Replacements on an antibody Fv against a Flavobacterium frigoris sensor protein

The target is a putative two-component system sensor protein from Flavobacterium frigoris, possibly one domain of it. Proteins of this class help bacteria sense and respond to their surroundings. The binder is an antibody Fv, a heavy variable domain (VH) paired with a light one (VL). Structures and binding effects alike are computed by a model, not measured in a laboratory.

Target sequence: MRYILYETDNKTVFLGKEINYIKNYIELQKLRLNNIENIFINIHGETRNKYMEPLLLISFIENAFKYGTDYKGVAYVKIKITITDAILDF

The site is a helix running from Lys17 to Arg32, the loop from Leu33 to Asn38, and strand residues Ile39 to Ile43. The helix is rich in charge, with Leu28 and Tyr21 among its less polar surfaces; the loop and strand add Ile36, Phe40, Ile41 and Ile43.

Starting template: VH: QVQLVQSGAEVRKPGASVTVSCKTSGYDFTDGLMVWVRQAPGQGLEWMGVINLDVGDTYFAQKFKGRVTLTRDTSTSTVFMELSSLRSDDTAIYYCARLSFYYDSSIGPSGNAFWGQGTLVTVSS VL: DIVMTQSPLSLPVTPGEAASISCRSSQSLLDSDGNNILDWYLQKPGQSPQLLIYLASNRYTGVPHRFSGSGSGTEFTLKISRVEAEDVGVYYCMQLRSGITFGQGTKVEIK

Computed backbone of the complex, before any changes:
């Protein structure tokens, strides 16, 4: 999925804050799970002076864990986030 | 500049509760997780639990589940750890520490790079 | 839970000598990206723990180059190439692969 990043807008939040929220969410989920062997997380790129719709990215991440975790607590989740000058690819 | 400043030493009787506070400064309060670790006299480090400072989610070591509560007040950049039903073997120094994560080596350090000064809690009759 | 076992538990050293501390985990600490989720801490007498090494081999900012970490999977080593008086304290390994657990600690002291 691709999202066009904004330089600033009333309706957006700093991308660095959204990425940090996601990092904290993912790591707390890994502490709760019994088997994390199949969780692959790659976040790459610069967040400085980039903005996006609030809570958009985290909702995709939450769904990845919700639907990627089986009834035994084994997670099959692959998340790759690439940040370029004008595009967030996730 | 990042500082974690904990509340002062406490003395309690068995069966009571204690709350230790950890005030942060020099960094965005919601950036990272906060872990609580204790150290009984002459003993090693023991993890108690973790809180996500953005949303307030928690996860606890099994040994402390049901006795530890972690809360935060974002307006004062402060985390609170409450330990209930105290026993004499809860006598320890309690530490808060900021936990960071690695997804790219250029993003910053991982692990618990910033620790509070520790708070001695003594449980005695 | 992943059990972390350190050896030795006590390590008297002469200043200027090398020191080596071993840490073994009951399960692999390798994550899906090939990182070993293992950190090393030093707790100097009367102080809070301080981070030395993260992800098995990376020195934290400001840590002297005489400290190095190595290892993978279940076996890890912290080396101090030339021990100085300021290196006295208790060294802990910690895993963050599944929950959080510490090794028992290795007390390094000048003999």
């Amino acid at each position: 999925m691709r999202y066009i990043l904004y330089e600033t807008d009333n309706k957006t939040v700093f991308l660095g804050k959204e990425i940090n929220y996601i990092k904290n969410y993912i790591e707390l989920q890994k502490l709760r799970l019994n088997n994390i062997e199949n969780i692959f997380i790659n976040i790459h790129g610069e967040t400085r002076n980039k903005y996006m719709e609030p809570l958009l990215l985290i909702s995709f991440i939450e769904n990845a864990f919700k639907y990627g975790t089986d009834y035994k607590g084994v997670a099959y989740v692959k998340i790759k986030i690439t940040i370029t000058d004008a595009i967030l690819d996730f | 500049q990042v500082q974690l400043v904990q509340s002062g030493a406490e003395v309690r009787k068995p069966g009571a509760s204690v709350t230790v506070s950890c005030k942060t400064s020099g960094y965005d309060f919601t950036d990272g997780l906060m872990v609580w670790v204790r150290q009984a006299p002459g003993q090693g480090l023991e993890w108690m639990g973790v809180i996500n400072l953005d949303v307030g989610d928690t996860y606890f070591a099994q040994k402390f589940k049901g006795r530890v509560t972690l809360t935060r007040d974002t307006s004062t950049s402060t985390v609170f750890m409450e330990l209930s039903s105290l026993r004499s073997d809860d006598t320890a120094i309690y530490y808060c520490a900021r936990l960071s994560f690695y997804y790219d080596s250029s993003i910053g350090p991982s692990g618990n790079a910033f620790w509070g000064q520790g708070t001695l809690v003594t449980v005695s009759s | 839970d992943i059990v972390m076992t350190q050896s030795p538990l006590s390590l008297p050293v002469t200043p200027g000598e090398a020191a080596s501390i071993s840490c073994r985990s009951s399960q692999s600490l390798l994550d899906s990206d090939g990182n070993n989720i293992l950190d090393w801490y030093l707790q100097k007498p009367g102080q809070s723990p301080q981070l030395l090494i993260y992800l098995a081999s990376n020195r934290y900012t400001g840590v002297p180059h005489r400290f190095s970490g190595s290892g993978s999977g279940t076996e890890f080593t912290l080396k101090i190439s030339r021990v100085e008086a300021e290196d006295v304290g208790v060294y802990y390994c910690m895993q963050l692969r599944s929950g959080i657990t510490f090794g028992q600690g290795t007390k390094v002291e000048i003999k």

Residues are numbered sequentially along each chain. Binder residues carry the label VH or VL; residues without a label belong to the target. In the starting model, VH lies along the helix, where VH Asp28 pairs with Lys17 and VH Tyr103 packs on Lys23, Glu27, Ile41 and Ile43. VL covers the loop and strand, where VL Arg97 forms a salt bridge with Glu37. Each mutant below is compared with the current template, which changes only when a mutant is predicted to be better.

1. Determine whether binding rises after VH Asp57Thr and VH Ile107Leu.
Result: No, it is predicted to fall, and the template stays. VH Asp57 lies in CDR-H2, lightly touching Leu28 and Arg32; VH Ile107, in CDR-H3, grazes Lys23. The mutant's pose is too uncertain to read new contacts. Losing a negative charge near Arg32 may contribute, but the two replacements are not separated.

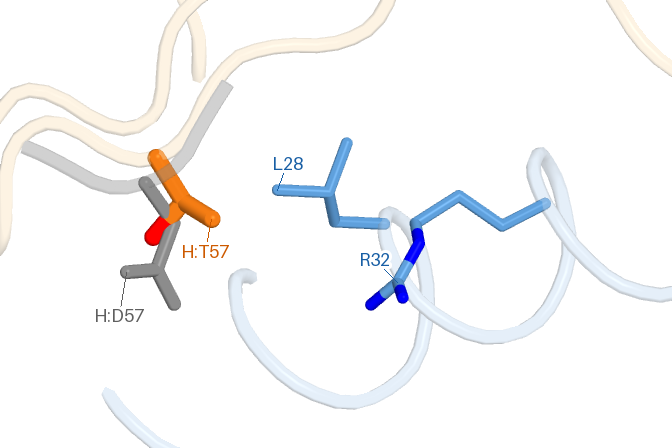
VH Asp57Thr beside target Leu28 and Arg32, with the old side chain gray, the new one orange and the target residues blue. Only one of the repeated predictions is pictured each time, with dashes for its possible hydrogen bonds; only those that persist from model to model count as bonds in the text.

2. If VL Ser32Gly and VL Ile37Gln were made, would you call the result a stronger or weaker binder?
Result: Stronger, by prediction; both replacements enter the template. VL Ser32, in CDR-L1, bonds through its side chain to the backbone of Ile39 and packs on Phe40. VL Gly32 instead makes a backbone-to-backbone hydrogen bond with Ile36. VL Gln37 gains light touches on Lys30 and Ile36, where isoleucine had no steady contact. Nearby, VL Asp31 now forms a salt bridge with Lys30 and packs on Ile36, while VL Asp33 packs on Phe40. Glycine's small size may let the loop settle differently, but the pair shares the credit.

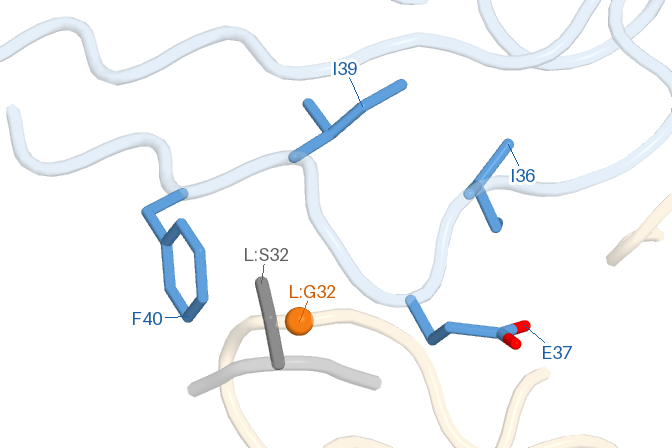
VL Ser32Gly near target Ile36, Glu37, Ile39 and Phe40.

3. Does VH Asp57Asn strengthen the binding of the binder to the target?
Result: No, binding is predicted to get weaker, and the template stays. VH Asp57 lightly touches Leu28 and Arg32; VH Asn57 keeps only the touch on Leu28. The neighboring VH Thr58 also loses its backbone hydrogen bond to Arg32. Asparagine is close to aspartate in size but uncharged, so the missing negative charge near Arg32 is a likely reason.

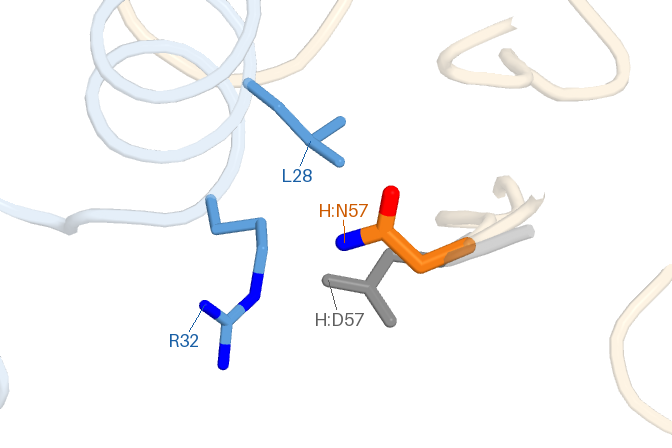
VH Asp57Asn beside target Leu28 and Arg32.

4. Weaker or stronger: the binder with VH Leu33Arg?
Result: Weaker, and by a large predicted margin; the template stays. VH Leu33, in CDR-H1, packs on Asn24, Glu27 and Leu28. With arginine the model finds no dependable pose, so no replacement contacts can be named. A long, charged side chain probably suits this partly greasy spot poorly, even with Glu27 nearby.

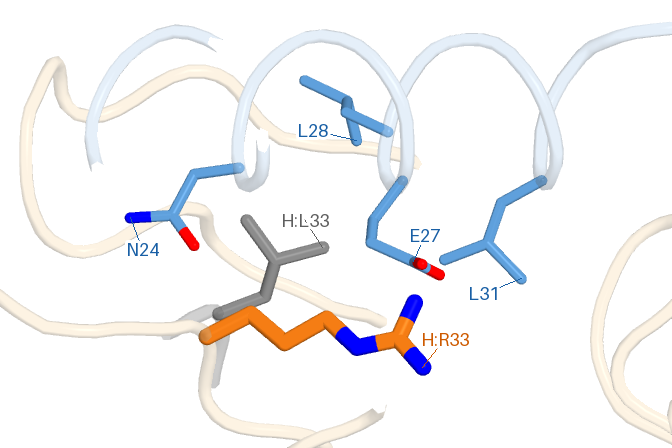
VH Leu33Arg near target Asn24, Glu27, Leu28 and Leu31.

5. Determine whether binding rises after VH Asp31Asn and VH Asp57Val.
Result: No, it is predicted to fall steeply, and the template stays. VH Asp31, in CDR-H1, lightly touches Asn20 and Asn24; VH Asp57 lightly touches Leu28 and Arg32. Neither new residue has a trustworthy placement. Valine again removes the charge near Arg32, which may matter, but the share owed to VH Asp31Asn is unknown.

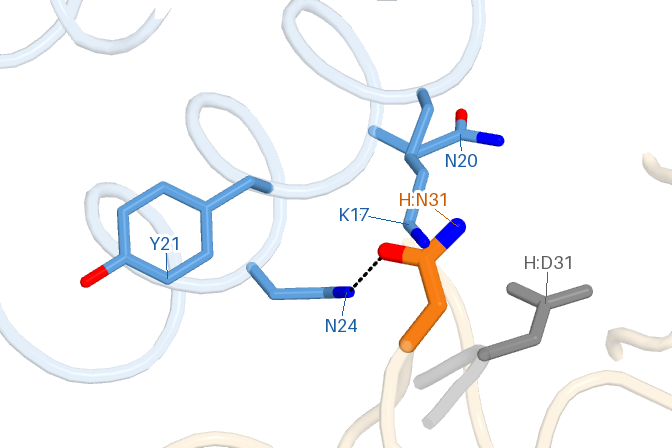
VH Asp31Asn near target Lys17, Asn20, Tyr21 and Asn24.

6. If VH Tyr103Phe and VL Asp31Ser were made, would you call the result a stronger or weaker binder?
Result: Neither; it is predicted to be comparable to before, and the template stays. VH Tyr103, in CDR-H3, packs on Lys23, Ile41 and Ile43. Phenylalanine keeps Lys23 and Ile41, loses Ile43, and adds Ile26 and Glu27. VL Ser31 still packs on Ile36 but gives up aspartate's salt bridge with Lys30. Elsewhere, VH Asp104 gains a hydrogen bond to Asn42, and VH Ile107 packs on His44 and Gly45. These gains may offset the lost salt bridge.

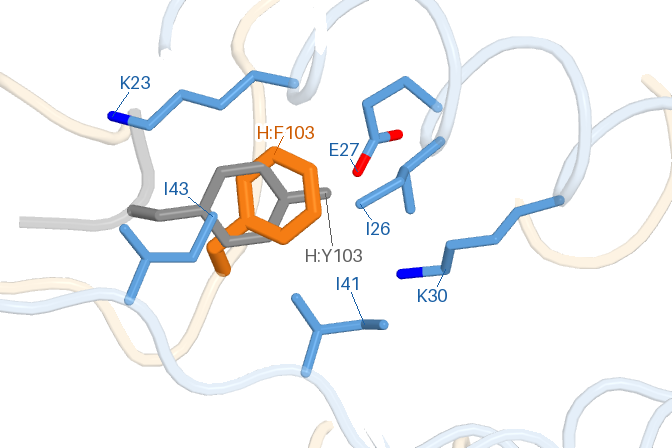
VH Tyr103Phe near target Lys23, Ile26, Glu27, Lys30, Ile41 and Ile43.

7. Does the pair VH Leu33Met and VH Asn52Leu strengthen the binding of the binder to the target?
Result: No, binding is predicted to get weaker, and the template stays. VH Met33 still packs on Glu27 and Leu28 but leaves Asn24. VH Leu52, in CDR-H2, packs on Tyr21, Asn24 and Leu28, where asparagine made only light touches. Even so, the backbones of VH Thr30 and VH Gly32 both lose hydrogen bonds to Asn24. Those losses may outweigh the added packing; the blame cannot be divided.

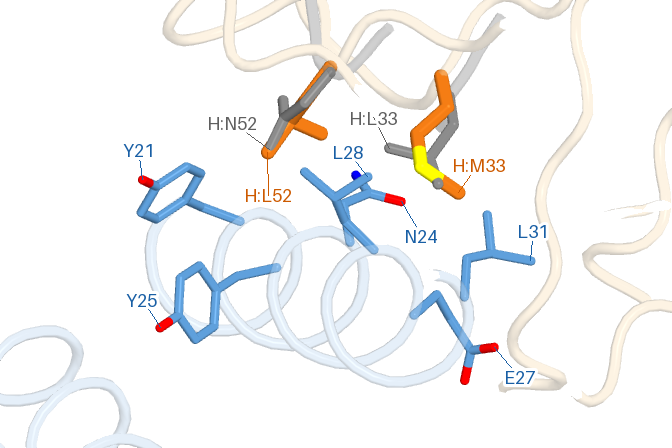
VH Leu33Met and VH Asn52Leu near target Tyr21, Asn24, Tyr25, Glu27, Leu28 and Leu31.

8. Weaker or stronger: the binder with VH Leu33Glu and VH Tyr102Val?
Result: Weaker, again by a large predicted margin; the template stays. VH Leu33 packs on Asn24, Glu27 and Leu28, while VH Tyr102 only grazes Lys23. The mutant's contacts cannot be read with confidence. Glutamate puts a charge where leucine packed, and close to the like-charged Glu27, a plausible though unisolated cause.

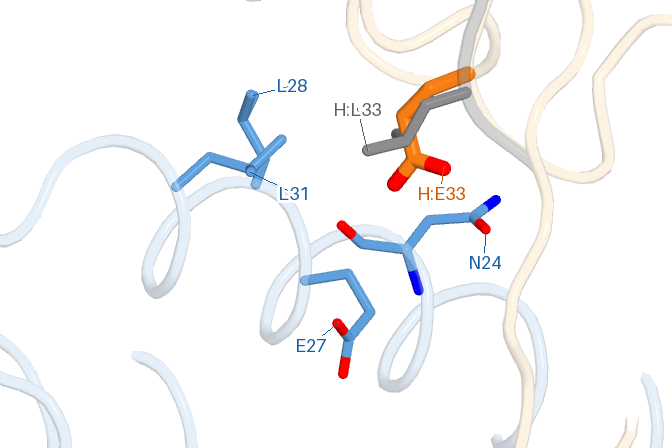
VH Leu33Glu, laid onto the earlier design's pose, near target Asn24, Glu27, Leu28 and Leu31.

9. Determine whether binding rises after VH Leu33Asn and VL Gly99Trp.
Result: No, it is predicted to fall steeply, and the template stays. VH Leu33 packs on the helix as before; VL Gly99, in CDR-L3, shares a backbone-to-backbone hydrogen bond with Leu31. Neither contact can be confirmed in the mutant. Asparagine is more polar than leucine and tryptophan far bulkier than glycine, so either could do harm.

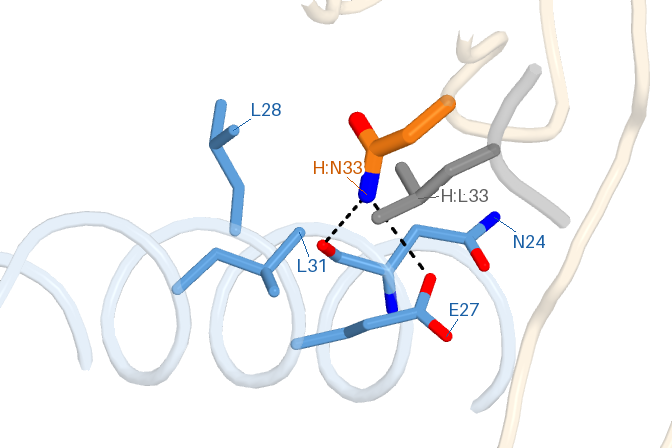
VH Leu33Asn near target Asn24, Glu27, Leu28 and Leu31.

10. If VH Asp57Glu were made, would you call the result a stronger or weaker binder?
Result: Stronger, by prediction; VH Glu57 enters the template. Aspartate only lightly touched Leu28 and Arg32. Glutamate packs on Leu28, hydrogen-bonds to Gln29 and forms a salt bridge with Arg32. It keeps the negative charge on a longer side chain, which probably explains the better reach. This replacement stands alone, so the gain is its own.

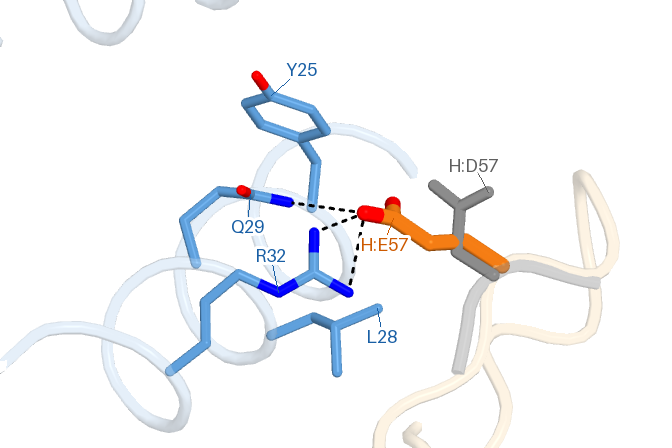
VH Asp57Glu near target Tyr25, Leu28, Gln29 and Arg32.

11. Does the pair VH Asp28Ser and VH Asp54His strengthen the binding of the binder to the target?
Result: No, binding is predicted to get weaker, and the template stays. VH Ser28 loses aspartate's light touch on Lys17. VH His54 still packs on Tyr21 but drops the hydrogen bond to Asn24. The pose shifts: VH Thr30 gains a hydrogen bond to Tyr21 but loses its backbone bonds to Asn20 and Asn24, and VH Asp31 no longer packs on Asn20. Losing two negative charges near Lys17 may hurt, though the shift clouds the cause.

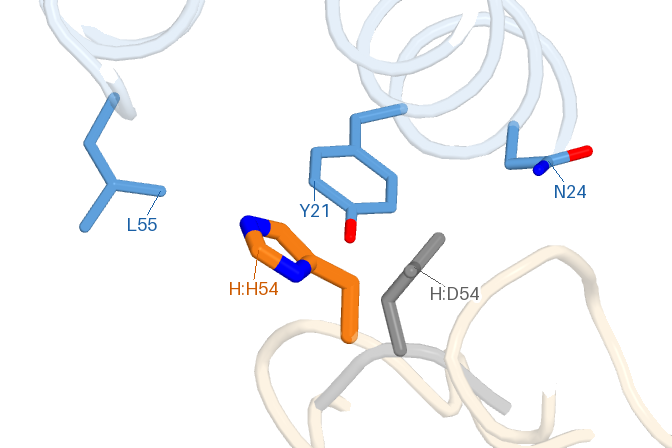
VH Asp54His near target Tyr21, Asn24 and Leu55.

12. Weaker or stronger: the binder with VL Asp31Trp?
Result: Weaker, by a large predicted margin; the template stays. VL Asp31 forms a salt bridge with Lys30 and packs on Ile36; VL Trp31 packs on Ile39 instead. Contacts also vanish across VH: Leu33 with Leu28, Glu57 with Gln29, and Ile107 with Ile43. Tryptophan's bulk is the likelier problem, since the small serine at this position, tested alongside another replacement, came out level.

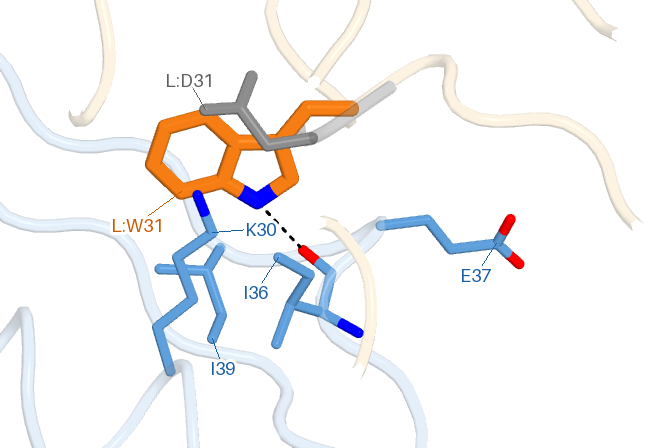
VL Asp31Trp near target Lys30, Ile36, Glu37 and Ile39.

13. Determine whether binding rises after VH Asp54Asn and VH Tyr59Gly.
Result: No, it is predicted to fall, and the template stays. VH Asn54 packs on Tyr21 and hydrogen-bonds to it, but loses aspartate's bond to Asn24. VH Tyr59, in CDR-H2, packs on Leu31 and Arg32; glycine manages only light touches on Leu28 and Arg32. The pose shifts, and backbone hydrogen bonds from VH Thr30 and VH Gly32 to the helix disappear. Glycine has no side chain to pack with, a probable part of the loss.

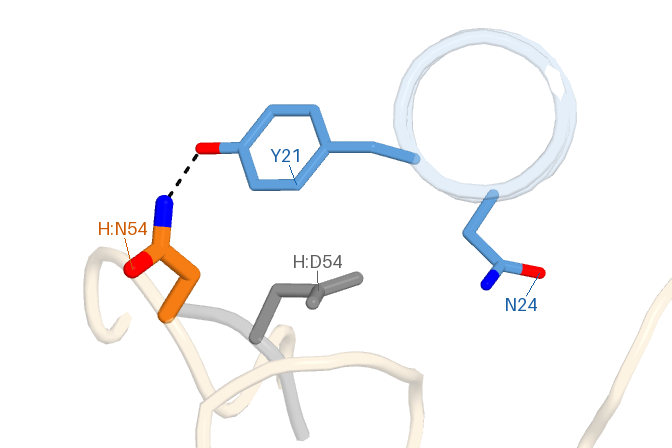
VH Asp54Asn near target Tyr21 and Asn24.

14. If VH Tyr59Leu and VL Arg97Tyr were made, would you call the result a stronger or weaker binder?
Result: Stronger, by prediction; both replacements enter the template. VH Leu59 keeps tyrosine's packing on Leu31 and Arg32. VL Arg97, in CDR-L3, had a salt bridge with Glu37, packing on Ile36 and a bond to the backbone of Asn34. VL Tyr97 trades these for packing on Asn35 and Ile36, a hydrogen bond to Asn35, and bonds to the backbone of Ile36 and Glu37. VL Ser98 also packs on Asn34, while VH Asp31 leaves Asn20 and VL Gly32 loses a backbone bond with Ile39. Tyrosine can both pack and hydrogen-bond, which may suit this loop, but the gain belongs to the pair.

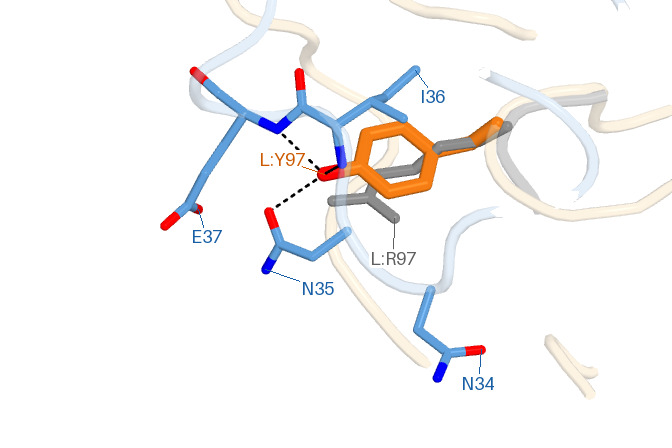
VL Arg97Tyr near target Asn34, Asn35, Ile36 and Glu37.

15. Does the pair VH Val55Asn and VL Ser98Thr strengthen the binding of the binder to the target?
Result: No, binding is predicted to stay about the same, and the template stays. VH Val55 packs on Tyr21, which asparagine only grazes. VL Thr98 keeps serine's bond to the backbone of Leu33 but not its packing on Asn34. VH Val50 gains packing on Leu28, while VL Tyr97 loses its bond to Asn35. Small gains and losses may simply balance.

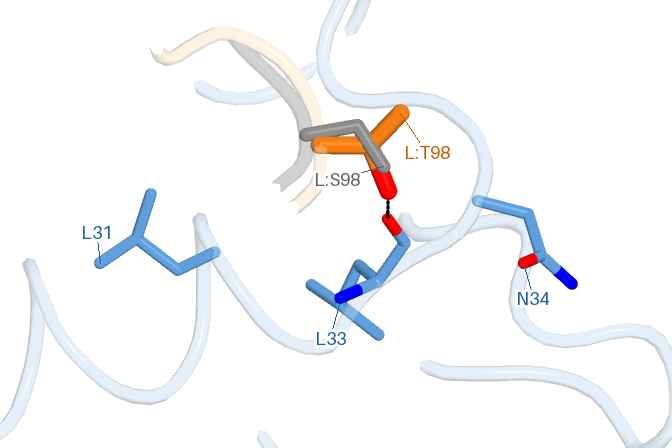
VL Ser98Thr near target Leu31, Leu33 and Asn34.

16. Weaker or stronger: the binder with VH Ser110Phe?
Result: Neither, by prediction, and the template stays. VH Ser110, in CDR-H3, has no steady contact with the target, and VH Phe110 has none either. A residue away from the interface probably has little direct influence on it.

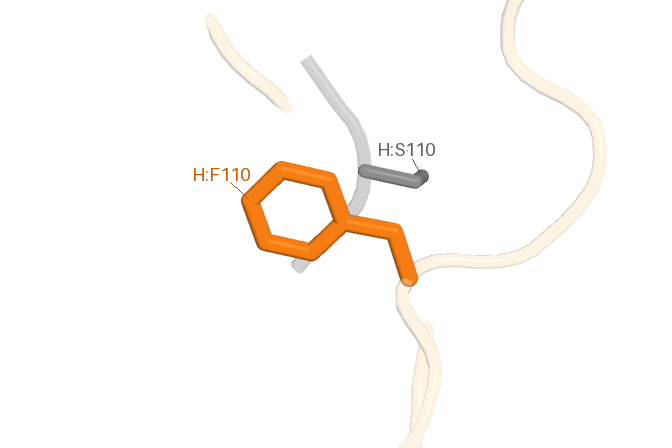
VH Ser110Phe, with no target residue close enough to be drawn.

17. Determine whether binding rises after VH Tyr103Lys and VL Gln37Phe.
Result: No, it is predicted to fall, and the template stays. VH Tyr103 packs on Lys23, Glu27, Ile41 and Ile43 and hydrogen-bonds to Glu27; VH Lys103 holds no steady contact. VH Tyr102 partly fills in, packing on Lys23 and Ile41. VL Phe37 touches Lys30 and Ile36 as lightly as glutamine did. Lysine lacks the aromatic ring and adds positive charge near Lys23, so it is the likelier culprit, though not an isolated one.

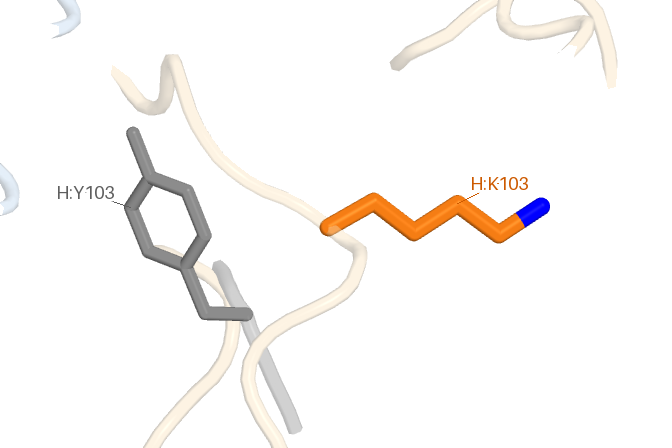
VH Tyr103Lys, with the old binder laid onto the new pose and no target residue close enough to be drawn.

18. If VH Thr58Leu and VH Leu59Val were made, would you call the result a stronger or weaker binder?
Result: Weaker, by a large predicted margin; the template stays. VH Leu58 gains a backbone hydrogen bond to Arg32, where threonine had light touches. VH Val59 packs on Leu28 and Arg32 but leaves Leu31, perhaps because valine is shorter than leucine. Backbone bonds from VH Thr30 and VH Gly32 to Asn20 and Asn24 are lost, despite new contacts from VH Asp31, Val50 and Glu57. The contacts do not fully explain so large a drop.

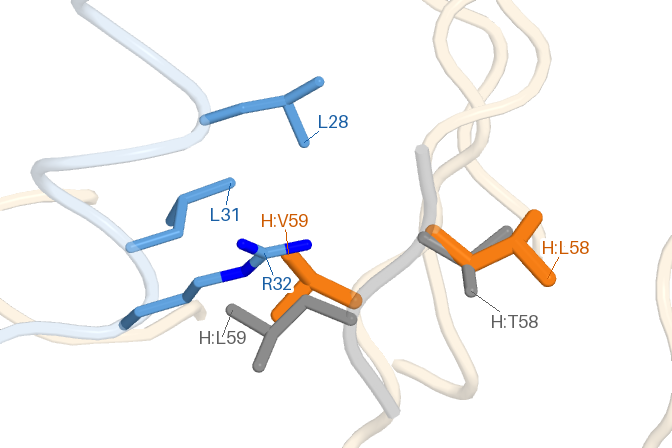
VH Leu59Val and VH Thr58Leu near target Leu28, Leu31 and Arg32.

The best design overall is the template set by mutant 14. It carries VH Asp57Glu and Tyr59Leu with VL Ser32Gly, Ile37Gln and Arg97Tyr, and is predicted to bind far better than the start, with moderate confidence in its interface.

Final design: VH: QVQLVQSGAEVRKPGASVTVSCKTSGYDFTDGLMVWVRQAPGQGLEWMGVINLDVGETLFAQKFKGRVTLTRDTSTSTVFMELSSLRSDDTAIYYCARLSFYYDSSIGPSGNAFWGQGTLVTVSS VL: DIVMTQSPLSLPVTPGEAASISCRSSQSLLDGDGNNQLDWYLQKPGQSPQLLIYLASNRYTGVPHRFSGSGSGTEFTLKISRVEAEDVGVYYCMQLYSGITFGQGTKVEIK

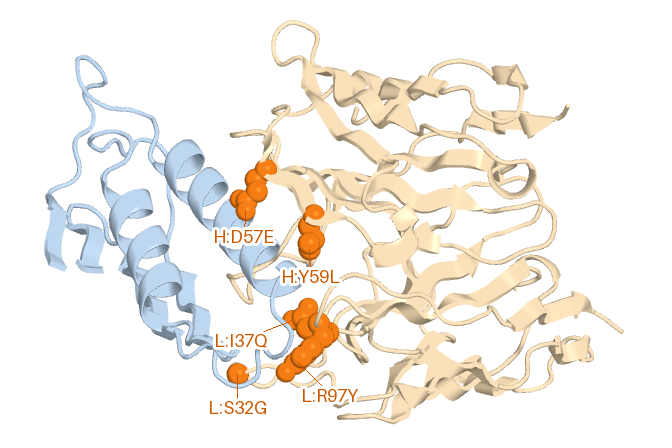
The whole final complex, target pale blue and binder pale orange, with the side chains that differ from the start as orange spheres.

What this target wants from a binder

The predictions favor a negative, fairly long side chain at VH 57, facing Arg32. Glutamate improves on aspartate by itself, asparagine alone is worse, and threonine and valine sit in weaker pairs. VH 33 favors leucine, packed on Asn24, Glu27 and Leu28: arginine alone is very damaging, and methionine, glutamate and asparagine all appear in losing pairs.

At VH 103 an aromatic ring looks useful against Lys23 and Ile41; phenylalanine is tolerated in a pair, while lysine appears in a weaker one. VH 54 seems best left as aspartate, bonded to Asn24, and VH 59 as leucine, packed on Leu31 and Arg32, though every test at these two positions came with a partner.

On VL, position 97 favors tyrosine against Asn35 and Ile36, and position 32 accepts glycine, both on the evidence of pairs. Position 31 should stay small: tryptophan alone is very damaging. Above all, the predictions advise against replacements that cost the backbone hydrogen bonds of VH Thr30 and VH Gly32 to the helix, since every mutant seen to lose them is predicted to be weaker.